# Reading a nanobody interface on an endonuclease

The target is an endonuclease, possibly a single domain of one, from unclassified Verrucomicrobiota. The site in question spans strands, neighboring loops and part of a helix.

Target sequence: MFHVYVLRSSKNGRRYIGSCQNIADRVRQHNNGVSKATRPGIPWSFIHTETFSTRAEAVRKEQYFKTGRGRDELNRLYW

Starting nanobody (VHH): QVQLVESGGGLVQPGGSLRLSCAASGFTEGIETFAWFRQAPGKEREGVSWLHTLVGITTYVDSVKDRFTISRHNANNTVYLQMNMLKPEDTAIYYCAAGRIWSIRPPEETFAYWGQGTQVTVSS

Predicted complex (target, then binder):
């Protein structure tokens, strides 16, 4: 199974969108500073997750959430 | 396809406790959220508690916080709602629901699978 996730920074309010196969450890890894892209926003928490059976589906959804339309959809779900 | 079957409802006095069970069967791989909803007579159905299946995050509506506990038994795909200090206002049909999306406040429409419901009545 492949996961798409959205994080929110409690430090600066930014969102981060990613994908992975092991979601249980993923936010902890970001909060431990292993990724340069998310380091400035530590600490992070999940605000959204989705599961897909294929990598292609997960990558497609991840890219969608990074578009203006995808961002608008996330705003409607969480406001 | 996923099937959800609730059990454990009944009649209880104020201050009493009940434990609801939700047995999930079928293709449960990829379920991100289990949730409990309730519908009192004449009211809209409302969310009560949510569980993230992979990370274990639990959330509750304020009116049941510290009285209700959602949990999951991993071995048999059973989700529980332990209800303590029950009040007449908790009287409702309780529904188990499952979805492939998790969020802090998932809309009801994100839940694809629903049980038939189990009645909880809190009365003197």
């Amino acid at each position: 199974m492949f996961h798409v996730y959205v994080l929110r920074s409690s430090k600066n309010g930014r969102r981060y969108i990613g994908s992975c196969q092991n979601i249980a450890d993923r936010v902890r890894q970001h909060n431990n500073g292993v990724s340069k892209a998310t380091r400035p926003g530590i600490p992070w928490s999940f605000i959204h997750t989705e599961t897909f059976s294929t990598r292609a589906e997960a990558v497609r959804k991840e890219q969608y959430f990074k578009t203006g339309r995808g961002r608008d959809e996330l705003n409607r779900l969480y406001w | 396809q996923v099937q959800l079957v609730e059990s454990g409802g009944g009649l209880v006095q104020p201050g009493g406790s009940l434990r609801l069970s939700c047995a999930a069967s079928g293709f449960t791989e990829g379920i991100e959220t289990f949730a409990w909803f309730r519908q009192a007579p004449g009211k809209e159905r409302e969310g009560v508690s949510w569980l993230h299946t992979l990370v274990g995050i639990t959330t509750y509506v304020d009116s049941v916080k510290d009285r209700f506990t959602i949990s999951r038994h991993n071995a048999n795909n059973t989700v529980y709602l332990q209800m303590n200090m029950l009040k007449p206002e908790d009287t409702a049909i309780y529904y188990c629901a499952a979805g492939r999306i998790w969020s802090i406040r998932p809309p009801e429409e994100t839940f694809a699978y629903w049980g038939q419901g189990t009645q909880v009545t809190v009365s003197s």

Every structure here is computed, and every verdict on binding comes from a predicted score, not a measurement. Numbering is sequential along each chain, without an antibody scheme. Replacements are always in the binder, and each mutant is built on and compared with the reference, the best design so far.

## 1. G30Y + S103D

The starting nanobody has no reliable placement on the target. What do a tyrosine in CDR1 and an acid in CDR3 do?

Prediction: The mutant underperforms in silico. Its placement is also uncertain, so contacts offer no explanation.

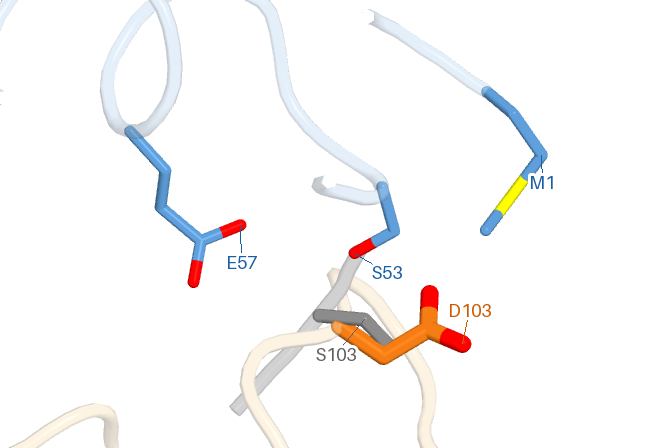
S103D near target M1, S53 and E57, with the old binder laid onto the new pose; the old side chain is gray, the new orange and the target's residues blue. Each close-up shows one of several predicted models, with close polar atoms joined by dashes; only those that persist from model to model count as bonds in the text.

## 2. T110I

T110 lies in CDR3, its contacts unknown. How does swapping its hydroxyl for hydrocarbon fare?

Prediction: This replacement is expected to enhance affinity greatly, and the mutant becomes the reference. I110 has no consistent target contact, so it may act indirectly, perhaps by shaping CDR3.

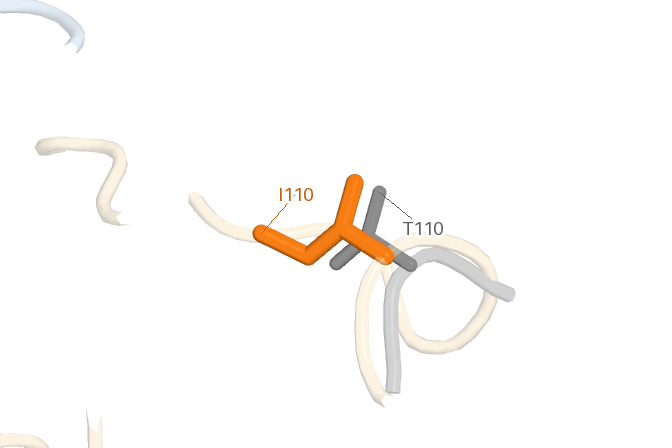
T110I, with no target residue close enough to draw.

## 3. E32A

In CDR1, E32 hydrogen-bonds to target H3, T49, T51 and the E50 backbone, and packs against residues 49–51. What follows from trimming it to alanine?

Prediction: Predicted binding is improved, and A32 is kept. It only grazes T51, but binder R100 gains a hydrogen bond to target S53, and binder R105 now rests against target Y78. Crowding, or an acid beside the target's acidic E50, may have cost more than the bonds repaid.

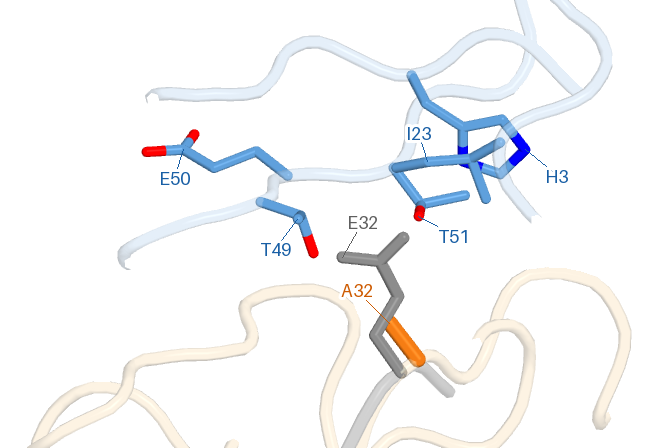
E32A with target H3, I23, T49, E50 and T51.

## 4. G30H + R105Q

G30 brushes target M1 and T51. In CDR3, R105 hydrogen-bonds to the backbone of target L77 and Y78 and packs against Y78, though near the like-charged R8. What if both change?

Prediction: The pair is far inferior by the score. H30 packs against M1, while Q105 loses steady contact. Binder S103 and I104 also lose hydrogen bonds, suggesting a loosened CDR3, though either replacement could be responsible.

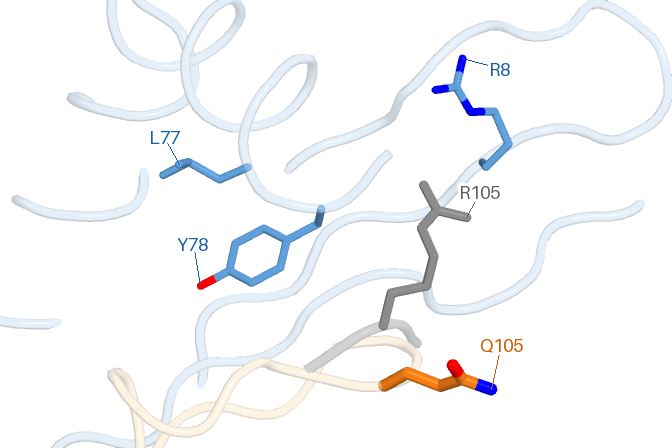
R105Q with target R8, L77 and Y78.

## 5. I110T

I110 makes no lasting target contact. With A32 in place, what does restoring threonine do?

Prediction: The reversal is expected to reduce affinity sharply. T110 also stays off the target, but binder I104 loses its backbone bond to target I47, among other shifts. This fits isoleucine supporting the loop's shape.

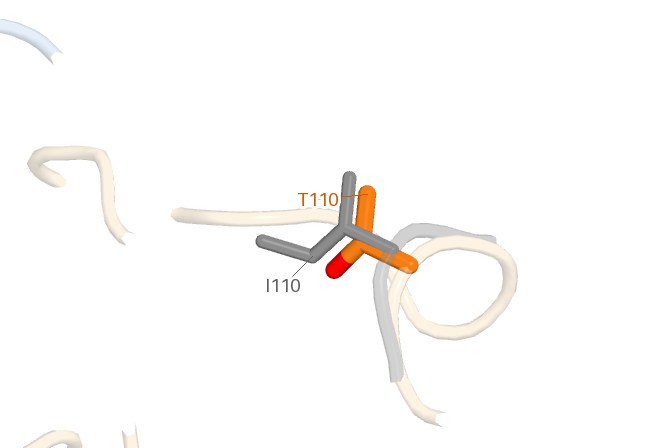
I110T, with no target residue near enough to show.

## 6. G30S + W102F

G30 lightly touches target M1 and T51. In CDR3, W102 lies against target F46, I47 and H48 and bonds backbone to backbone with T49. How do serine and a smaller ring compare?

Prediction: This mutant underperforms badly in silico. S30 touches what glycine did, while F102 keeps the backbone bond but loses the packing. The smaller ring is the likelier cause, though it is not tested alone.

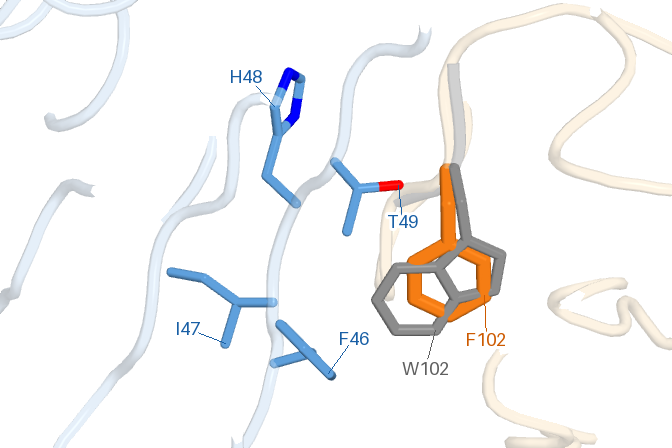
W102F with target F46, I47, H48 and T49.

## 7. L54V + S103V

L54 in CDR2 packs against target I23, and S103 hydrogen-bonds to target Y78. What happens with valine at both?

Prediction: Predicted binding is greatly reduced, and no dependable pose remains. Valine is shorter than leucine and lacks serine's hydroxyl, so either change could matter.

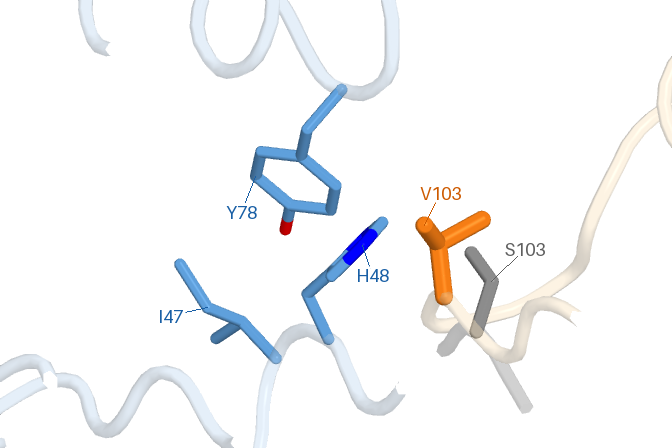
S103V with target I47, H48 and Y78.

## 8. H52N

H52 in CDR2 hydrogen-bonds to target T49. How does asparagine, another polar residue, compare?

Prediction: It is predicted to be strongly deleterious, leaving the binder's placement uncertain. The ring's reach or shape probably matters as well as its polarity.

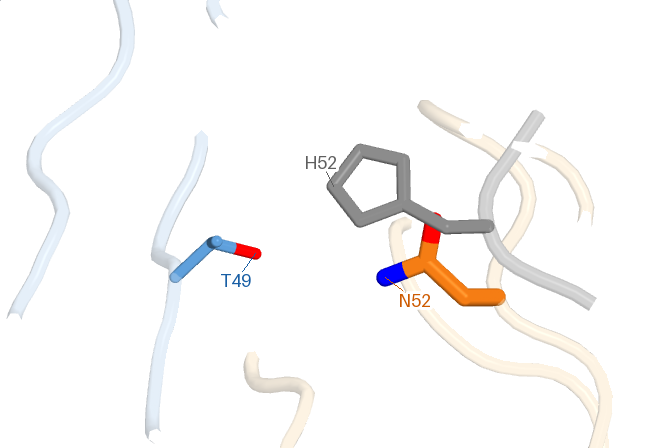
H52N with target T49.

## 9. V55I + R100L

V55 in CDR2 contacts target I23 and F46. R100 in CDR3 packs against target T51, pairs with its backbone and hydrogen-bonds to S53. What does making both more hydrophobic do?

Prediction: By the score, the mutant is far inferior. I55 keeps valine's contacts, whereas L100 retains only the backbone bond. That suggests, without proving, that losing arginine is the cost.

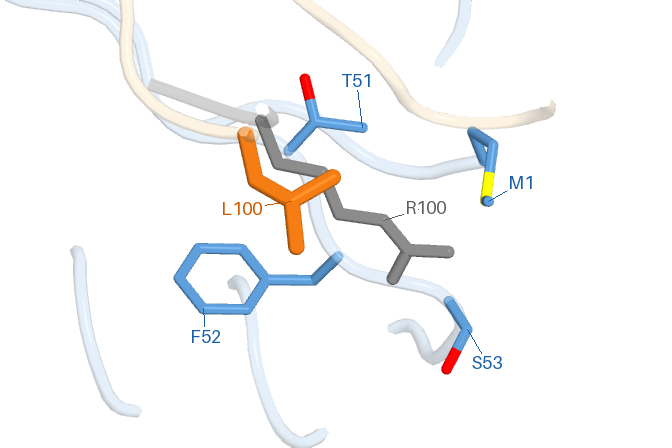
R100L with target M1, T51, F52 and S53.

## 10. R100K + R105S

R100 engages target T51 and S53, and R105 holds target L77 and Y78. What comes of keeping one charge and removing the other?

Prediction: A large drop in affinity is expected. K100 keeps only its backbone bond, S105 disengages, and binder S103 and I104 lose hold of Y78. Arginine's branched, hydrogen-bonding tip may matter at either position or both.

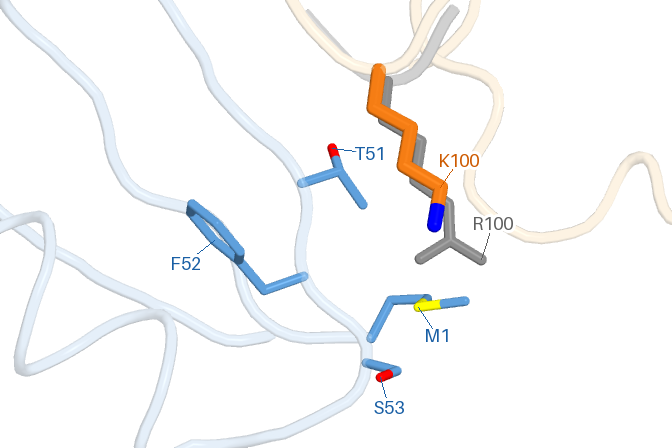
R100K with target M1, T51, F52 and S53.

## 11. E29M

E29 in CDR1 rests against target M1. How does an uncharged, hydrophobic side chain fare here?

Prediction: Predicted binding is essentially unchanged, so the reference stays. M29 also packs against M1, suggesting that this contact needs no charge. Binder R105 stops packing against target Y78 at no evident cost.

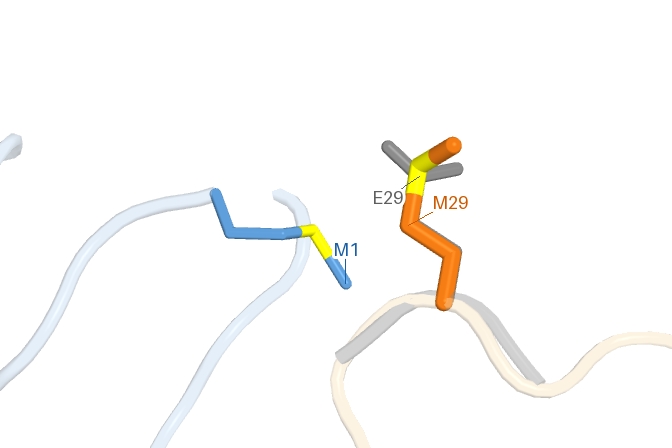
E29M with target M1.

## 12. R105F

R105 bonds to the backbone of target L77 and Y78, close to the positive R8. What does a neutral aromatic ring do there?

Prediction: On its own, this replacement is predicted to be highly deleterious. F105 finds no stable contact, and binder S103 and I104 lose Y78. Arginine's hydrogen bonds apparently outweigh any repulsion from R8, consistent with the glutamine and serine mutants.

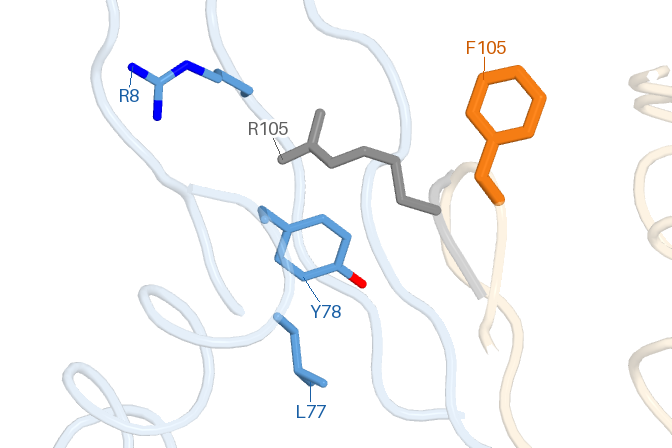
R105F with target R8, L77 and Y78.

## 13. W102L

W102 covers target F46, I47 and H48 and pairs with the T49 backbone. How does leucine, also hydrophobic, compare?

Prediction: Leucine underperforms heavily in silico, with no reliable pose. Taken with the phenylalanine mutant, this suggests that the patch needs tryptophan's broad surface.

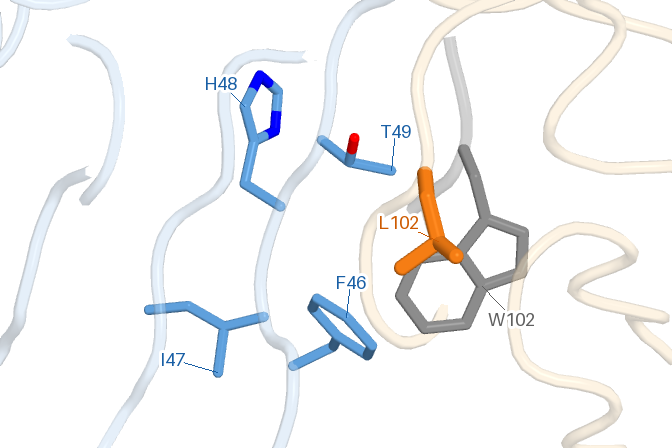
W102L with target F46, I47, H48 and T49.

## 14. I101F

I101 in CDR3 packs against target E50. What is the effect of a larger ring?

Prediction: Predicted binding is much reduced, and the pose becomes uncertain. Both neighbors, R100 and W102, bond to the target's backbone, so extra bulk may disturb that pairing.

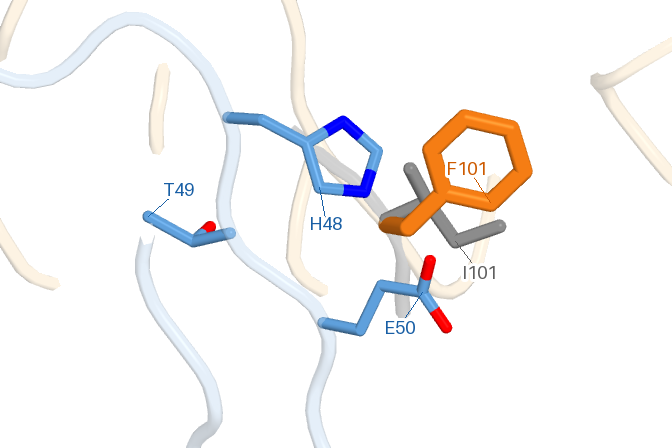
I101F with target H48, T49 and E50.

## 15. E29S + A32S

E29 packs against target M1, and A32 just reaches target T51. What do two serines bring?

Prediction: The mutant is superior by the score and becomes the reference. S29 only skims M1, while S32 hydrogen-bonds to T51. Binder H52 and R100 gain packing against target T49 and F52, respectively, although R100 loses S53 and R105 its packing on Y78. A compact hydrogen-bonding group at 32 plausibly helps, but the replacements are not tested separately.

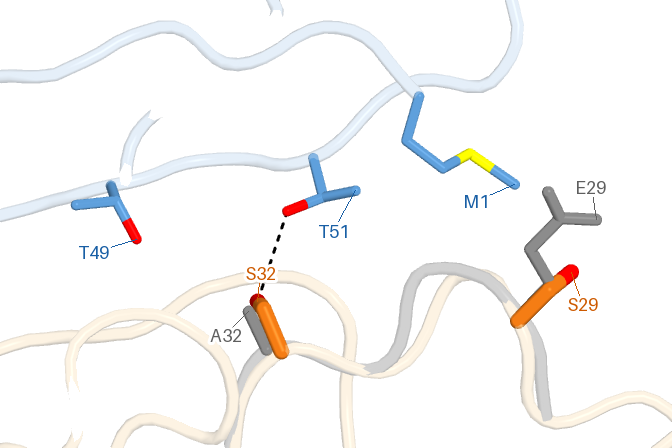
A32S and E29S with target M1, T49 and T51.

## 16. S32Q

S32 hydrogen-bonds to target T51. What happens with a longer polar side chain?

Prediction: Glutamine is expected to reduce affinity substantially. It bonds to target H3, T49 and T51, yet binder H52 and R100 lose their new packing. Since neutral glutamine and acidic glutamate both fare worse than small residues, size is the likelier problem.

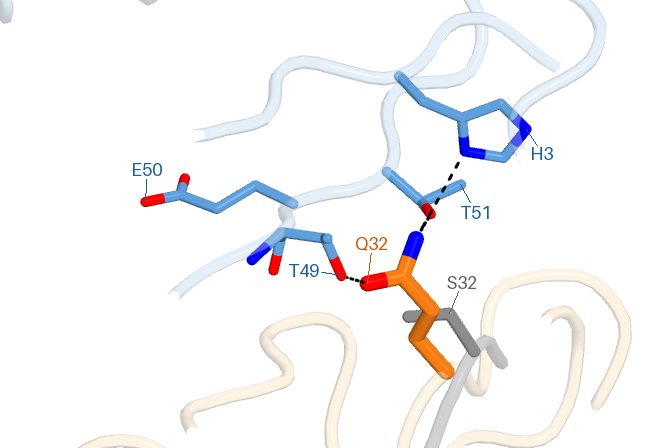
S32Q with target H3, T49, E50 and T51.

## What this target wants

The best design is mutant 15, carrying E29S + E32S + T110I. It has a confidently modelled interface and far better predicted binding than the start.

Final sequence: QVQLVESGGGLVQPGGSLRLSCAASGFTSGISTFAWFRQAPGKEREGVSWLHTLVGITTYVDSVKDRFTISRHNANNTVYLQMNMLKPEDTAIYYCAAGRIWSIRPPEEIFAYWGQGTQVTVSS

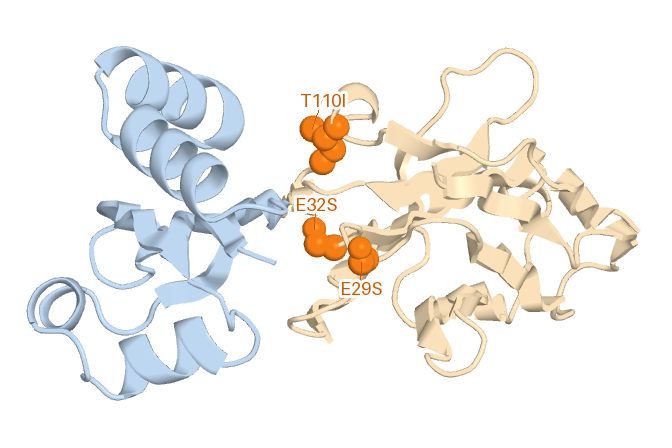
The final complex, with the target pale blue, the binder pale orange and side chains that differ from the start as orange spheres.

The predictions favor a CDR3 that lies along the target's strand, with R100, W102 and I104 bonding backbone to backbone with target T51, T49 and I47. They favor isoleucine at 101, tryptophan at 102 over target F46–H48, and arginine at 105 to bond with the backbone of target L77 and Y78. Binder R100, salt-bridged to target E50, and S103, bonded to target Y78, look worth keeping, though neither is changed alone.

Around this core, the favored design has histidine at 52 against target T49, hydrophobic L54, V55 and I57 over target I23 and F46, and a small residue at 32, ideally serine. Position 29 appears tolerant, while 110 prefers isoleucine to threonine despite lacking steady target contact.

The predictions argue against shrinking 102, enlarging 101, removing the ring at 52 or the arginine at 105, and placing a long side chain at 32, even one that adds hydrogen bonds.